# Nanobody mutations against sepiapterin reductase

The target is sepiapterin reductase from Apocrita.

Target sequence: MSIEALSGKVFLLVTGASRGIGRQIAITFGSMLEEGSRVLLLARNKDALQEVAKNIPSKVKVCTISADLNKLTNKTKFEEFLSESLKETTPNAFNRMVLIHNVGSIGNVSQVNDIWDINIWREFYDLNFFIPTVLNTVVMNTFNSKIIKKMVINITSLFGIQAVIGCGQYCSVKAAREMYFKINLKYCSQTVYRNSI

Starting nanobody, numbered sequentially along the chain: QVQLQESGGGLVQAGGSLRLSCAASGTDSMIIASGWYRQAPGKERELVAGIILGVFTLYADSVKGRFTISRDNAKNTVYLQMNSLKPEDTAVYYCAVRLAGSLRSLFEFNYWGQGTQVTVSS

Predicted starting complex, target first:
Amino acid sequence: MSIEALSGKVFLLVTGASRGIGRQIAITFGSMLEEGSRVLLLARNKDALQEVAKNIPSKVKVCTISADLNKLTNKTKFEEFLSESLKETTPNAFNRMVLIHNVGSIGNVSQVNDIWDINIWREFYDLNFFIPTVLNTVVMNTFNSKIIKKMVINITSLFGIQAVIGCGQYCSVKAAREMYFKINLKYCSQTVYRNSI
Amino acid sequence: QVQLQESGGGLVQAGGSLRLSCAASGTDSMIIASGWYRQAPGKERELVAGIILGVFTLYADSVKGRFTISRDNAKNTVYLQMNSLKPEDTAVYYCAVRLAGSLRSLFEFNYWGQGTQVTVSS
């Protein structure tokens, strides 16, 4: 028994891939991919990413890129990440592209009425909204051929955010991401996957 | 502890339809995969349909085109729509879920329902 959405030559991109659900997705899906498929794993922790990559069968080429997404200022870095992962091949070599957005929040969130520092708000929105949407755009433009079947998954669980009274920062970014992916219906057949934690 | 409650089973004539539901409760952890298994008398339990991350679906060959698995994230419920039912589909149907963990496969389910009987008469 196999997953049809992971059949053929797949390009799989997982953000937040070094731990938690991102790690589990990377290992499990990576283990189901056919030879000729490629995996790009993005997270901050280089050693943890390499540990994840070791758990994916060697017939699948895995590219790990350790990056602090809060420090990215433009799309050029994402284009470089994709170019490195696609070295010696092209996007059109793949039947499918699967993008898993799993970058969590910063994880130290106070009640919203206690968050007056605009830089804390900016960092939170950079990581949880602006960076994912720029990455999504770069990936969609890279894999823009109609022969490539595309699936984008937006993981909405925000690691490290504690539910407190006035959860406006967390709730506001959740609403923004949901609307963004809803508008991208042409390229997204995603179900927003959410848990209460 | 995760609690799984199946419903929607029963007796139906061949060619008919049933919709099974599996509601999950008792967990704050992410349910990353859900599945329906069935066991007919004298046979081994078999995976009928699975869904991972709410969108990656798989089906046993015997049910492709007739059965559809889906998930309602808001209700934390997985469904199995069974159309064009045959007497061979008669079995106890079990819901299973997988929570986040370090297992090698998302199909290594941690929690199981008690089962619901589906009987398809000729």

All structures and binding effects described here come from computed models of the complex, not from measurements.

## L53I and F56V

What happens when Leu53 becomes isoleucine and Phe56 becomes valine, both in CDR2?

Predicted binding is reduced relative to the reference, the best design so far, which here is the starting nanobody. Leu53 rests on the target's Ile25 and Phe29, and Phe56 sits among its Ile3, Ala5, Phe29, Met151 and Ile153. The variant has no reliable docking position. Valine probably fills too little of that hydrophobic pocket, but either mutation could be responsible.

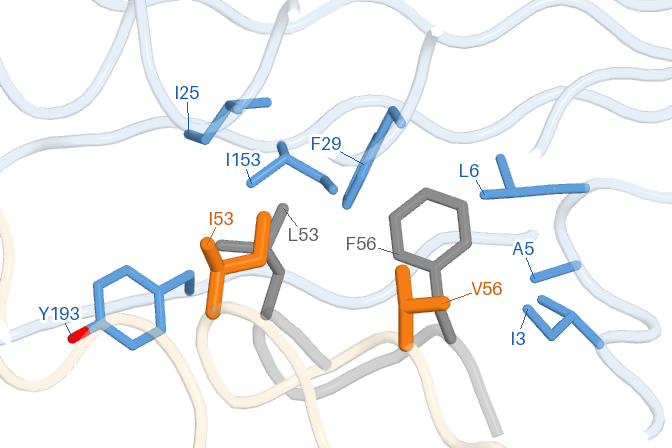
L53I and F56V near target Ile3, Ile25, Phe29 and Ile153, with old side chains in gray, new ones in orange and target residues in blue. In every panel, a dashed line is a polar contact in that particular model; the text counts only contacts that most of the models share.

## D28W and L53K

How does tryptophan at CDR1 position 28 fare together with lysine at 53?

The pair is expected to hurt. Asp28 only grazes the target's Asn195, Ser196 and Ile197, whereas Leu53 lies against Ile25 and Phe29. The variant cannot be placed with confidence. A charge on that nonpolar surface is the likelier cause, though the mutations are not tested separately.

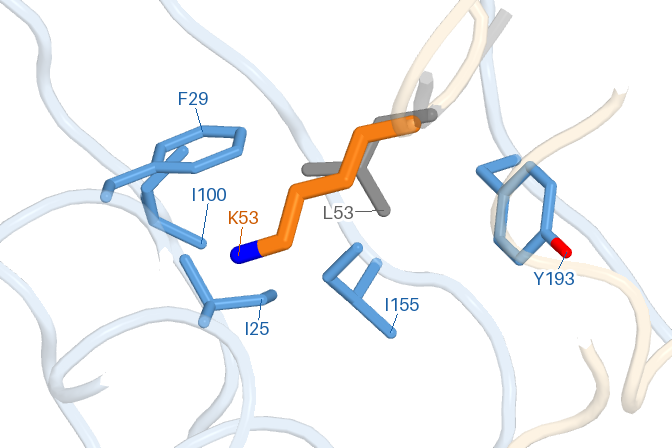
L53K laid onto the reference pose, near target Ile25, Phe29, Ile100, Ile155 and Tyr193.

## L106S

What does serine do in place of Leu106 in CDR3?

It is predicted to be harmful. Leucine packs against Thr28 on a target helix, and with serine the model finds no convincing pose. A short, polar side chain presumably cannot replace that nonpolar contact.

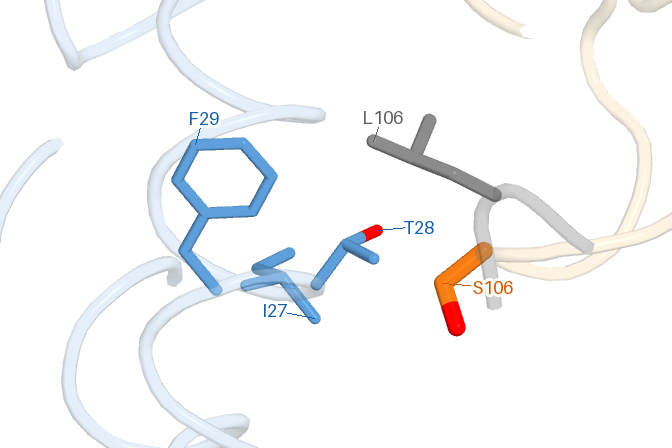
L106S laid onto the reference pose, beside target Ile27, Thr28 and Phe29.

## L58W

How does the larger tryptophan compare with Leu58 in CDR2?

Predicted binding is essentially unchanged. Leucine packs on the target's Met1 and Ile3, while tryptophan keeps only Met1. That methionine also gains a contact with the nanobody's Phe107 and loses one with framework Leu47. The target's N-terminal loop seems to accommodate the bulk by trading contacts, and Leu58 stays.

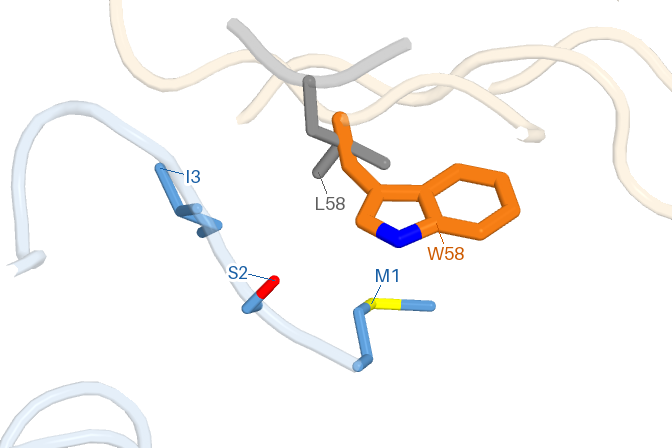
L58W beside target Met1, Ser2 and Ile3.

## L106Y

What about an aromatic side chain at position 106?

Tyrosine comes out behind in the prediction. Leucine's packing on target Thr28 gives way to an uncertain pose. Since both serine and tyrosine do worse, the site may need leucine's shape and nonpolar character, which extra size does not supply.

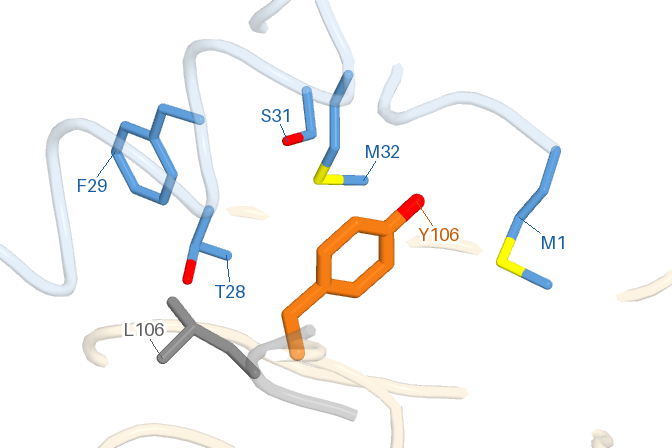
L106Y with target Met1, Thr28, Phe29, Ser31 and Met32.

## F107L

What follows from exchanging the neighboring Phe107 for leucine?

Predicted affinity increases. Both side chains pack on the target's helical Met32, so the contacts alone do not explain the gain. A smaller, more flexible hydrophobic group may settle against the helix more easily. This variant becomes the reference.

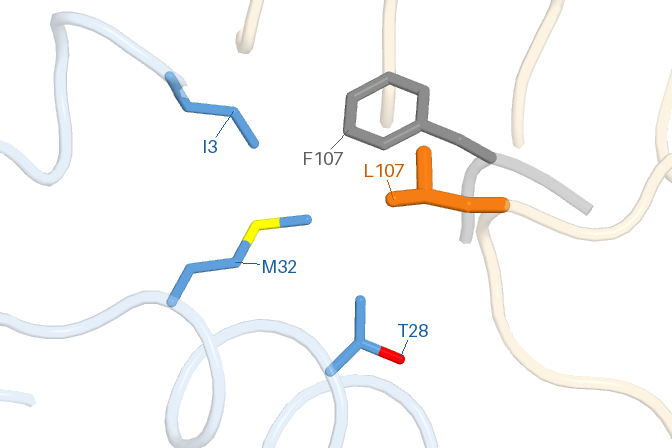
F107L near target Ile3, Thr28 and Met32.

## L106E

With Leu107 in place, what does a negative charge at 106 do?

Predicted affinity decreases. In the reference, Leu106 lies across the target's Gln24, Ile25 and Thr28. The variant docks differently, with Glu106 against Lys174 and Glu178. A carboxylate probably suits the original helix contact poorly, and the new partners belong to a less favored pose.

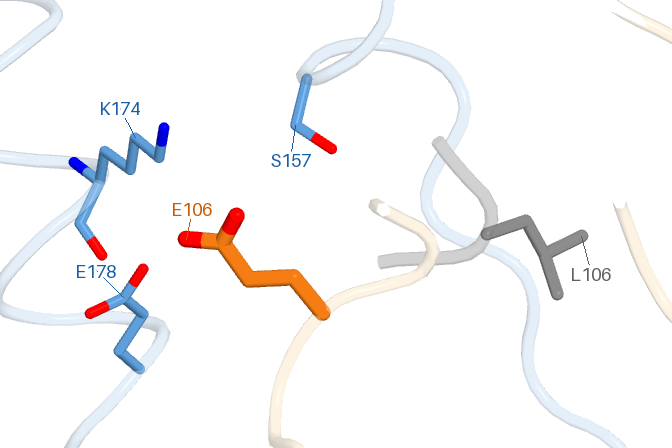
L106E with target Ser157, Lys174 and Glu178, the reference nanobody laid onto the variant's pose.

## D28Y

What is the effect of tyrosine at position 28?

It is predicted to be harmless, with no clear benefit. Asp28 has no consistent target contact in this reference, and tyrosine only brushes Asn195 and Ser196. A backbone hydrogen bond appears between the nanobody's Leu106 and target Thr28, but the overall result is level, so Asp28 stays.

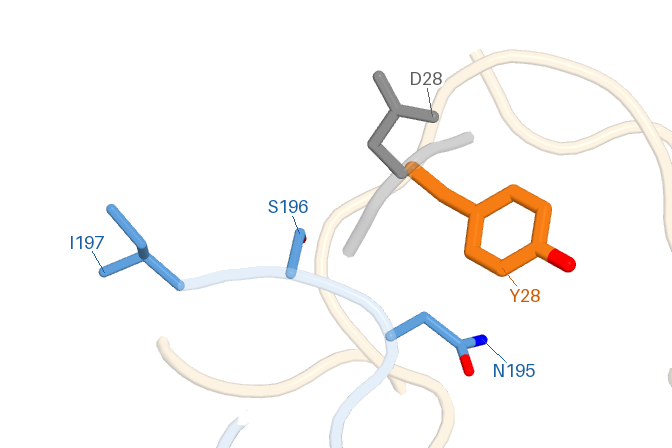
D28Y near target Asn195, Ser196 and Ile197.

## R98K

Does it matter whether CDR3 position 98 holds arginine or lysine?

Predicted binding is about the same. Arg98 hydrogen bonds to target Gln24, which the shorter lysine hardly reaches. The nanobody's Met30 gains packing on Asn195, while its Leu53 loses target Phe29 and its Phe56 loses Leu6. The hydrogen bond appears dispensable, but lysine offers no advantage and is not kept.

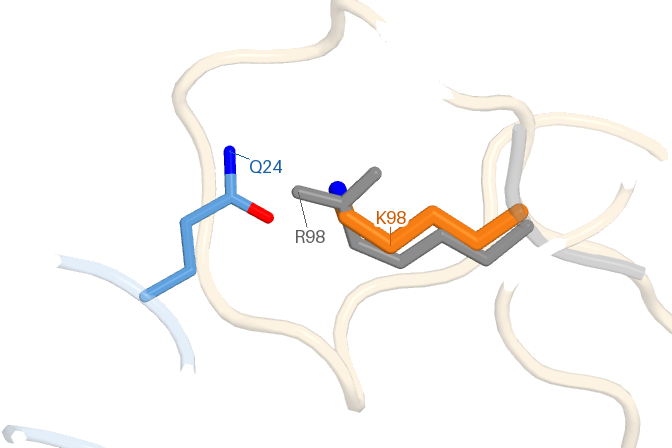
R98K beside target Gln24.

## Y59L

What changes when Tyr59 in CDR2 becomes leucine?

The variant comes out level in the prediction. Both residues merely skim the target's Met1 and Ser2, suggesting that the aromatic ring contributes little. The reference stands.

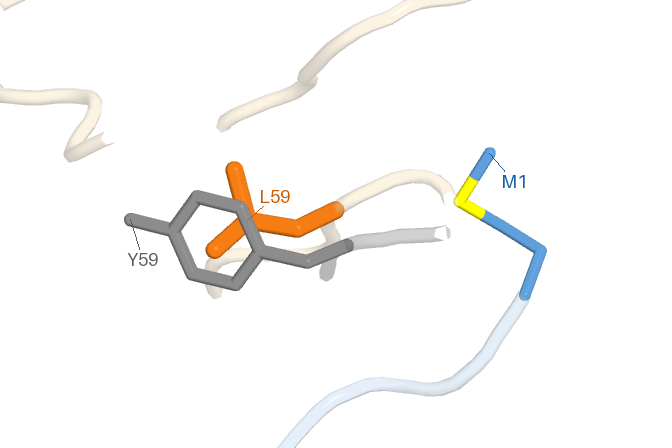
Y59L near target Met1.

## Y59R

And what does arginine do at the same position?

It too is expected to make no real difference, with the same faint contact with target Met1 and Ser2. Aromatic, aliphatic and charged residues perform alike here, as would suit a side chain at the rim of the interface. Tyr59 remains.

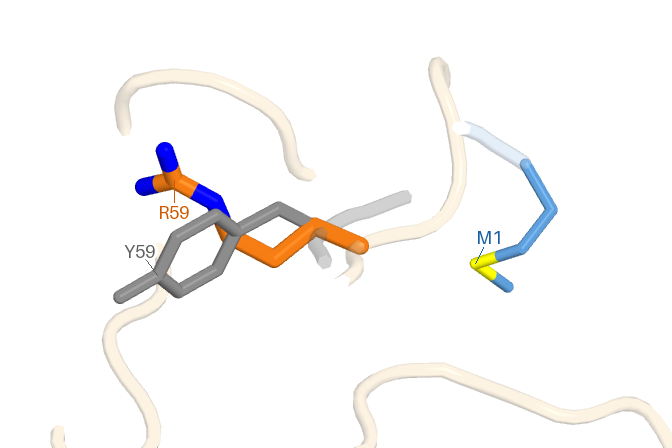
Y59R near target Met1.

## L106G

What if position 106 has no side chain at all?

Predicted binding is greatly reduced. Glycine has nothing to lay against the target's Gln24, Ile25 and Thr28, and no dependable pose emerges. It may also loosen the loop. Together with the serine, tyrosine and glutamate results, this points to Leu106 as an anchor that needs a well-fitted aliphatic group.

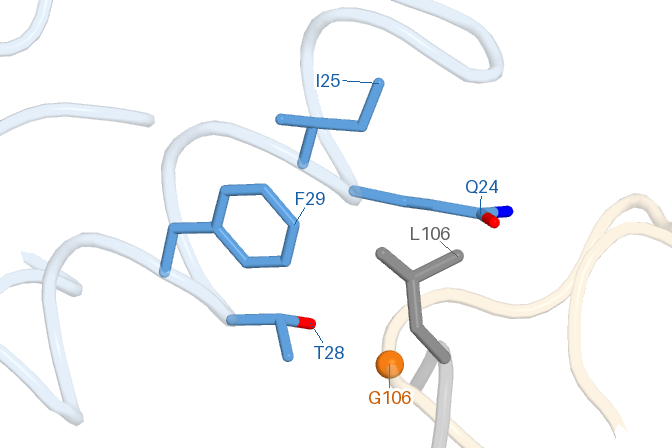
L106G laid onto the reference pose, with target Gln24, Ile25, Thr28 and Phe29.

## D28Q

How does uncharged glutamine compare with Asp28?

Predicted affinity holds steady. Aspartate has no regular partner, and glutamine makes only glancing contact with target Asn195. The nanobody's Leu53 picks up target Val192 without a net gain. Like tyrosine, glutamine is tolerated at this seemingly peripheral position but is not adopted.

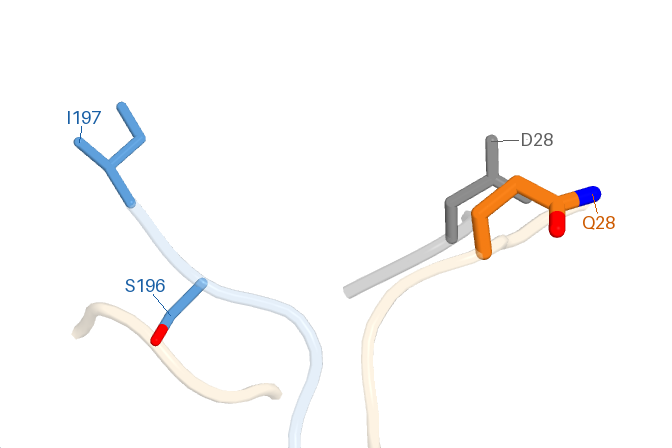
D28Q near target Ser196 and Ile197.

## R104L

What comes of replacing Arg104 in CDR3 with leucine?

The mutation is predicted to be neutral. Arginine just reaches target Gln24, and leucine lightly touches Arg23, Gln24, Ile27 and Thr28. Being near more residues apparently adds little without close packing, so Arg104 stays.

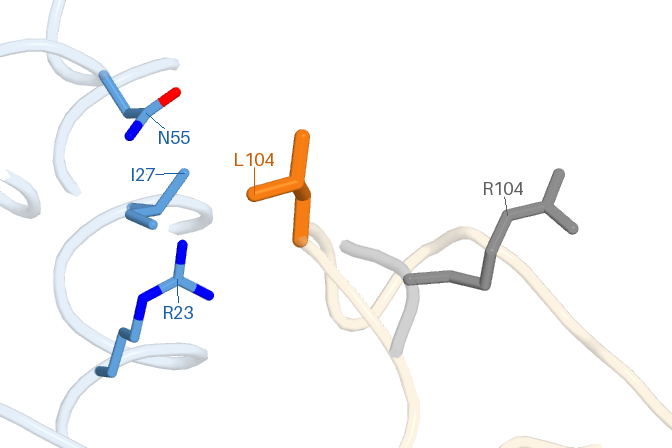
R104L with target Arg23, Ile27 and Asn55, the reference nanobody laid onto the variant's pose.

## I32D

What happens when hydrophobic Ile32 in CDR1 becomes aspartate?

The variant comes out ahead in the prediction. Isoleucine packs on target Ile21, whereas aspartate forms a salt bridge with Arg194 on a target strand. The nanobody's Leu53 also gains Val192, and its Leu107 gains Thr28. Unlike Lys53, this charge has an evident partner at the site, which plausibly outweighs the lost packing. Asp32 joins Leu107 in the reference.

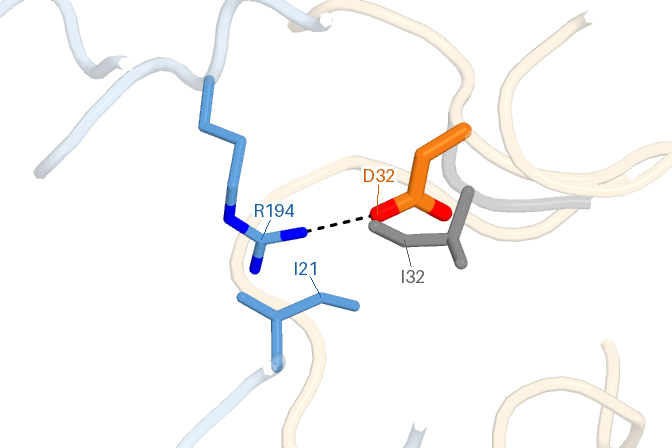
I32D with target Ile21 and Arg194.

## L107G

What does glycine do in place of Leu107?

It is expected to hurt badly. Leucine packs on the target's Thr28 and Met32. The variant shifts to another pose, where Gly107 lies loosely near Asn154, Ser157 and Leu158. Although leucine improves on phenylalanine in the models, the position still seems to need a substantial hydrophobic side chain.

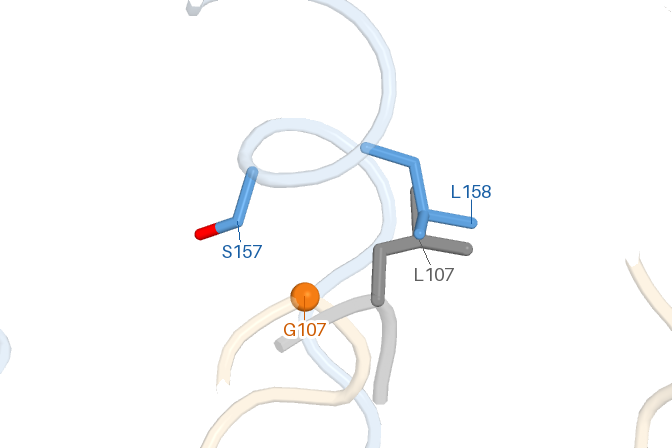
L107G with target Ser157 and Leu158, the reference nanobody laid onto the variant's pose.

## T57M and A100E

How do methionine at CDR2 position 57 and glutamate at CDR3 position 100 fare together?

Predicted binding is improved. Met57, like threonine, only skirts the target's Ser2, Ile3 and Glu4. Ala100 scarcely meets Arg194 and Asn195, but Glu100 forms a salt bridge with Arg194, packs on and hydrogen bonds to Asn195, and accepts hydrogen bonds from the backbone of Asn195 and Ser196.

Elsewhere, the nanobody's Leu53 gains target Ile21 and its Leu106 makes a backbone hydrogen bond to Thr28, while its Met30 loses Tyr193. The new polar contacts make glutamate the likelier contributor, but neither mutation is tested alone. Both enter the reference.

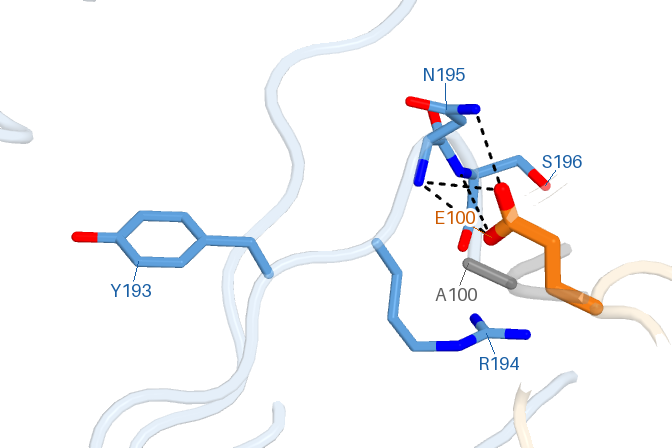
A100E with target Tyr193, Arg194, Asn195 and Ser196.

## S105G

What is the effect of glycine in place of Ser105 in CDR3?

It is predicted to be helpful, and it is kept. Serine grazes target Thr28, and glycine grazes Gln24. The nanobody's Arg98 loses its hydrogen bond to Gln24, and its Glu100 loses the salt bridge with Arg194, so the contacts do not account for the gain. Glycine may allow a backbone shape that seats Leu106 and Leu107 more comfortably.

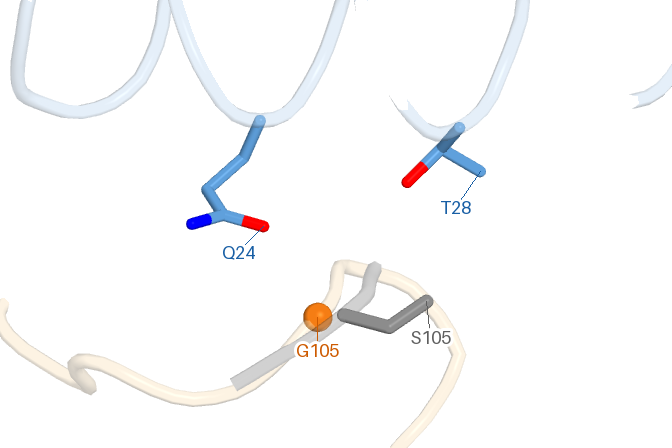
S105G near target Gln24 and Thr28.

## The resulting design

The best design overall carries I32D, T57M, A100E, S105G and F107L. It comes out far ahead of the starting nanobody in the prediction, with a confidently modelled interface.

Final sequence: QVQLQESGGGLVQAGGSLRLSCAASGTDSMIDASGWYRQAPGKERELVAGIILGVFMLYADSVKGRFTISRDNAKNTVYLQMNSLKPEDTAVYYCAVRLEGSLRGLLEFNYWGQGTQVTVSS

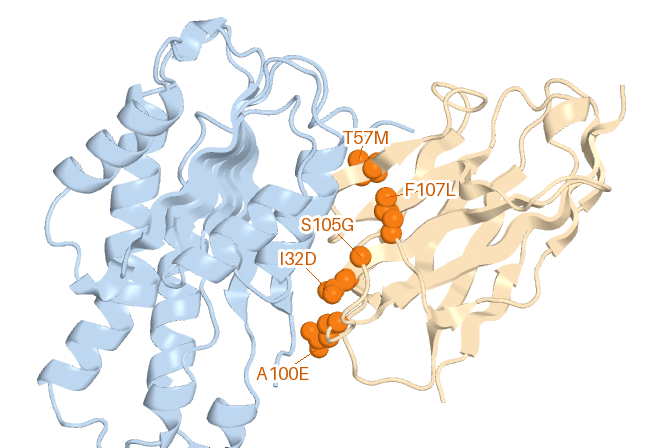
The whole final complex, with the target in pale blue, the nanobody in pale orange and side chains that differ from the start as orange spheres.

## What this target wants from a binder

The predictions favor a hydrophobic center with polar partners at its edge. The firmest evidence is for the nanobody's Leu106 and Leu107, which cover the target helix at Gln24, Ile25, Thr28 and Met32. Leucine is the best residue tried at both positions, and glycine is favored just before them at 105.

In CDR2, Phe56 fills a pocket that includes the target's Ile3, Phe29, Val98, Ile100, Met151 and Ile153, while Leu53 covers Ile21, Ile25 and Val192. The models support keeping both, although each is changed only in paired mutations.

At the edge, the predictions favor Asp32, paired with target Arg194. They probably also favor Glu100, which ends up packing on Asn195 and hydrogen bonding to its backbone. The nanobody's Arg98 lies near Arg194, a possible repulsion that remains in the final model. Positions 28, 58, 59, 98 and 104 tolerate the single mutations tried without benefiting from them.

The predictions argue against glycine at 106 or 107, against polar, charged or aromatic replacements for Leu106, and, less certainly, against a charge at 53 or a small side chain at 56.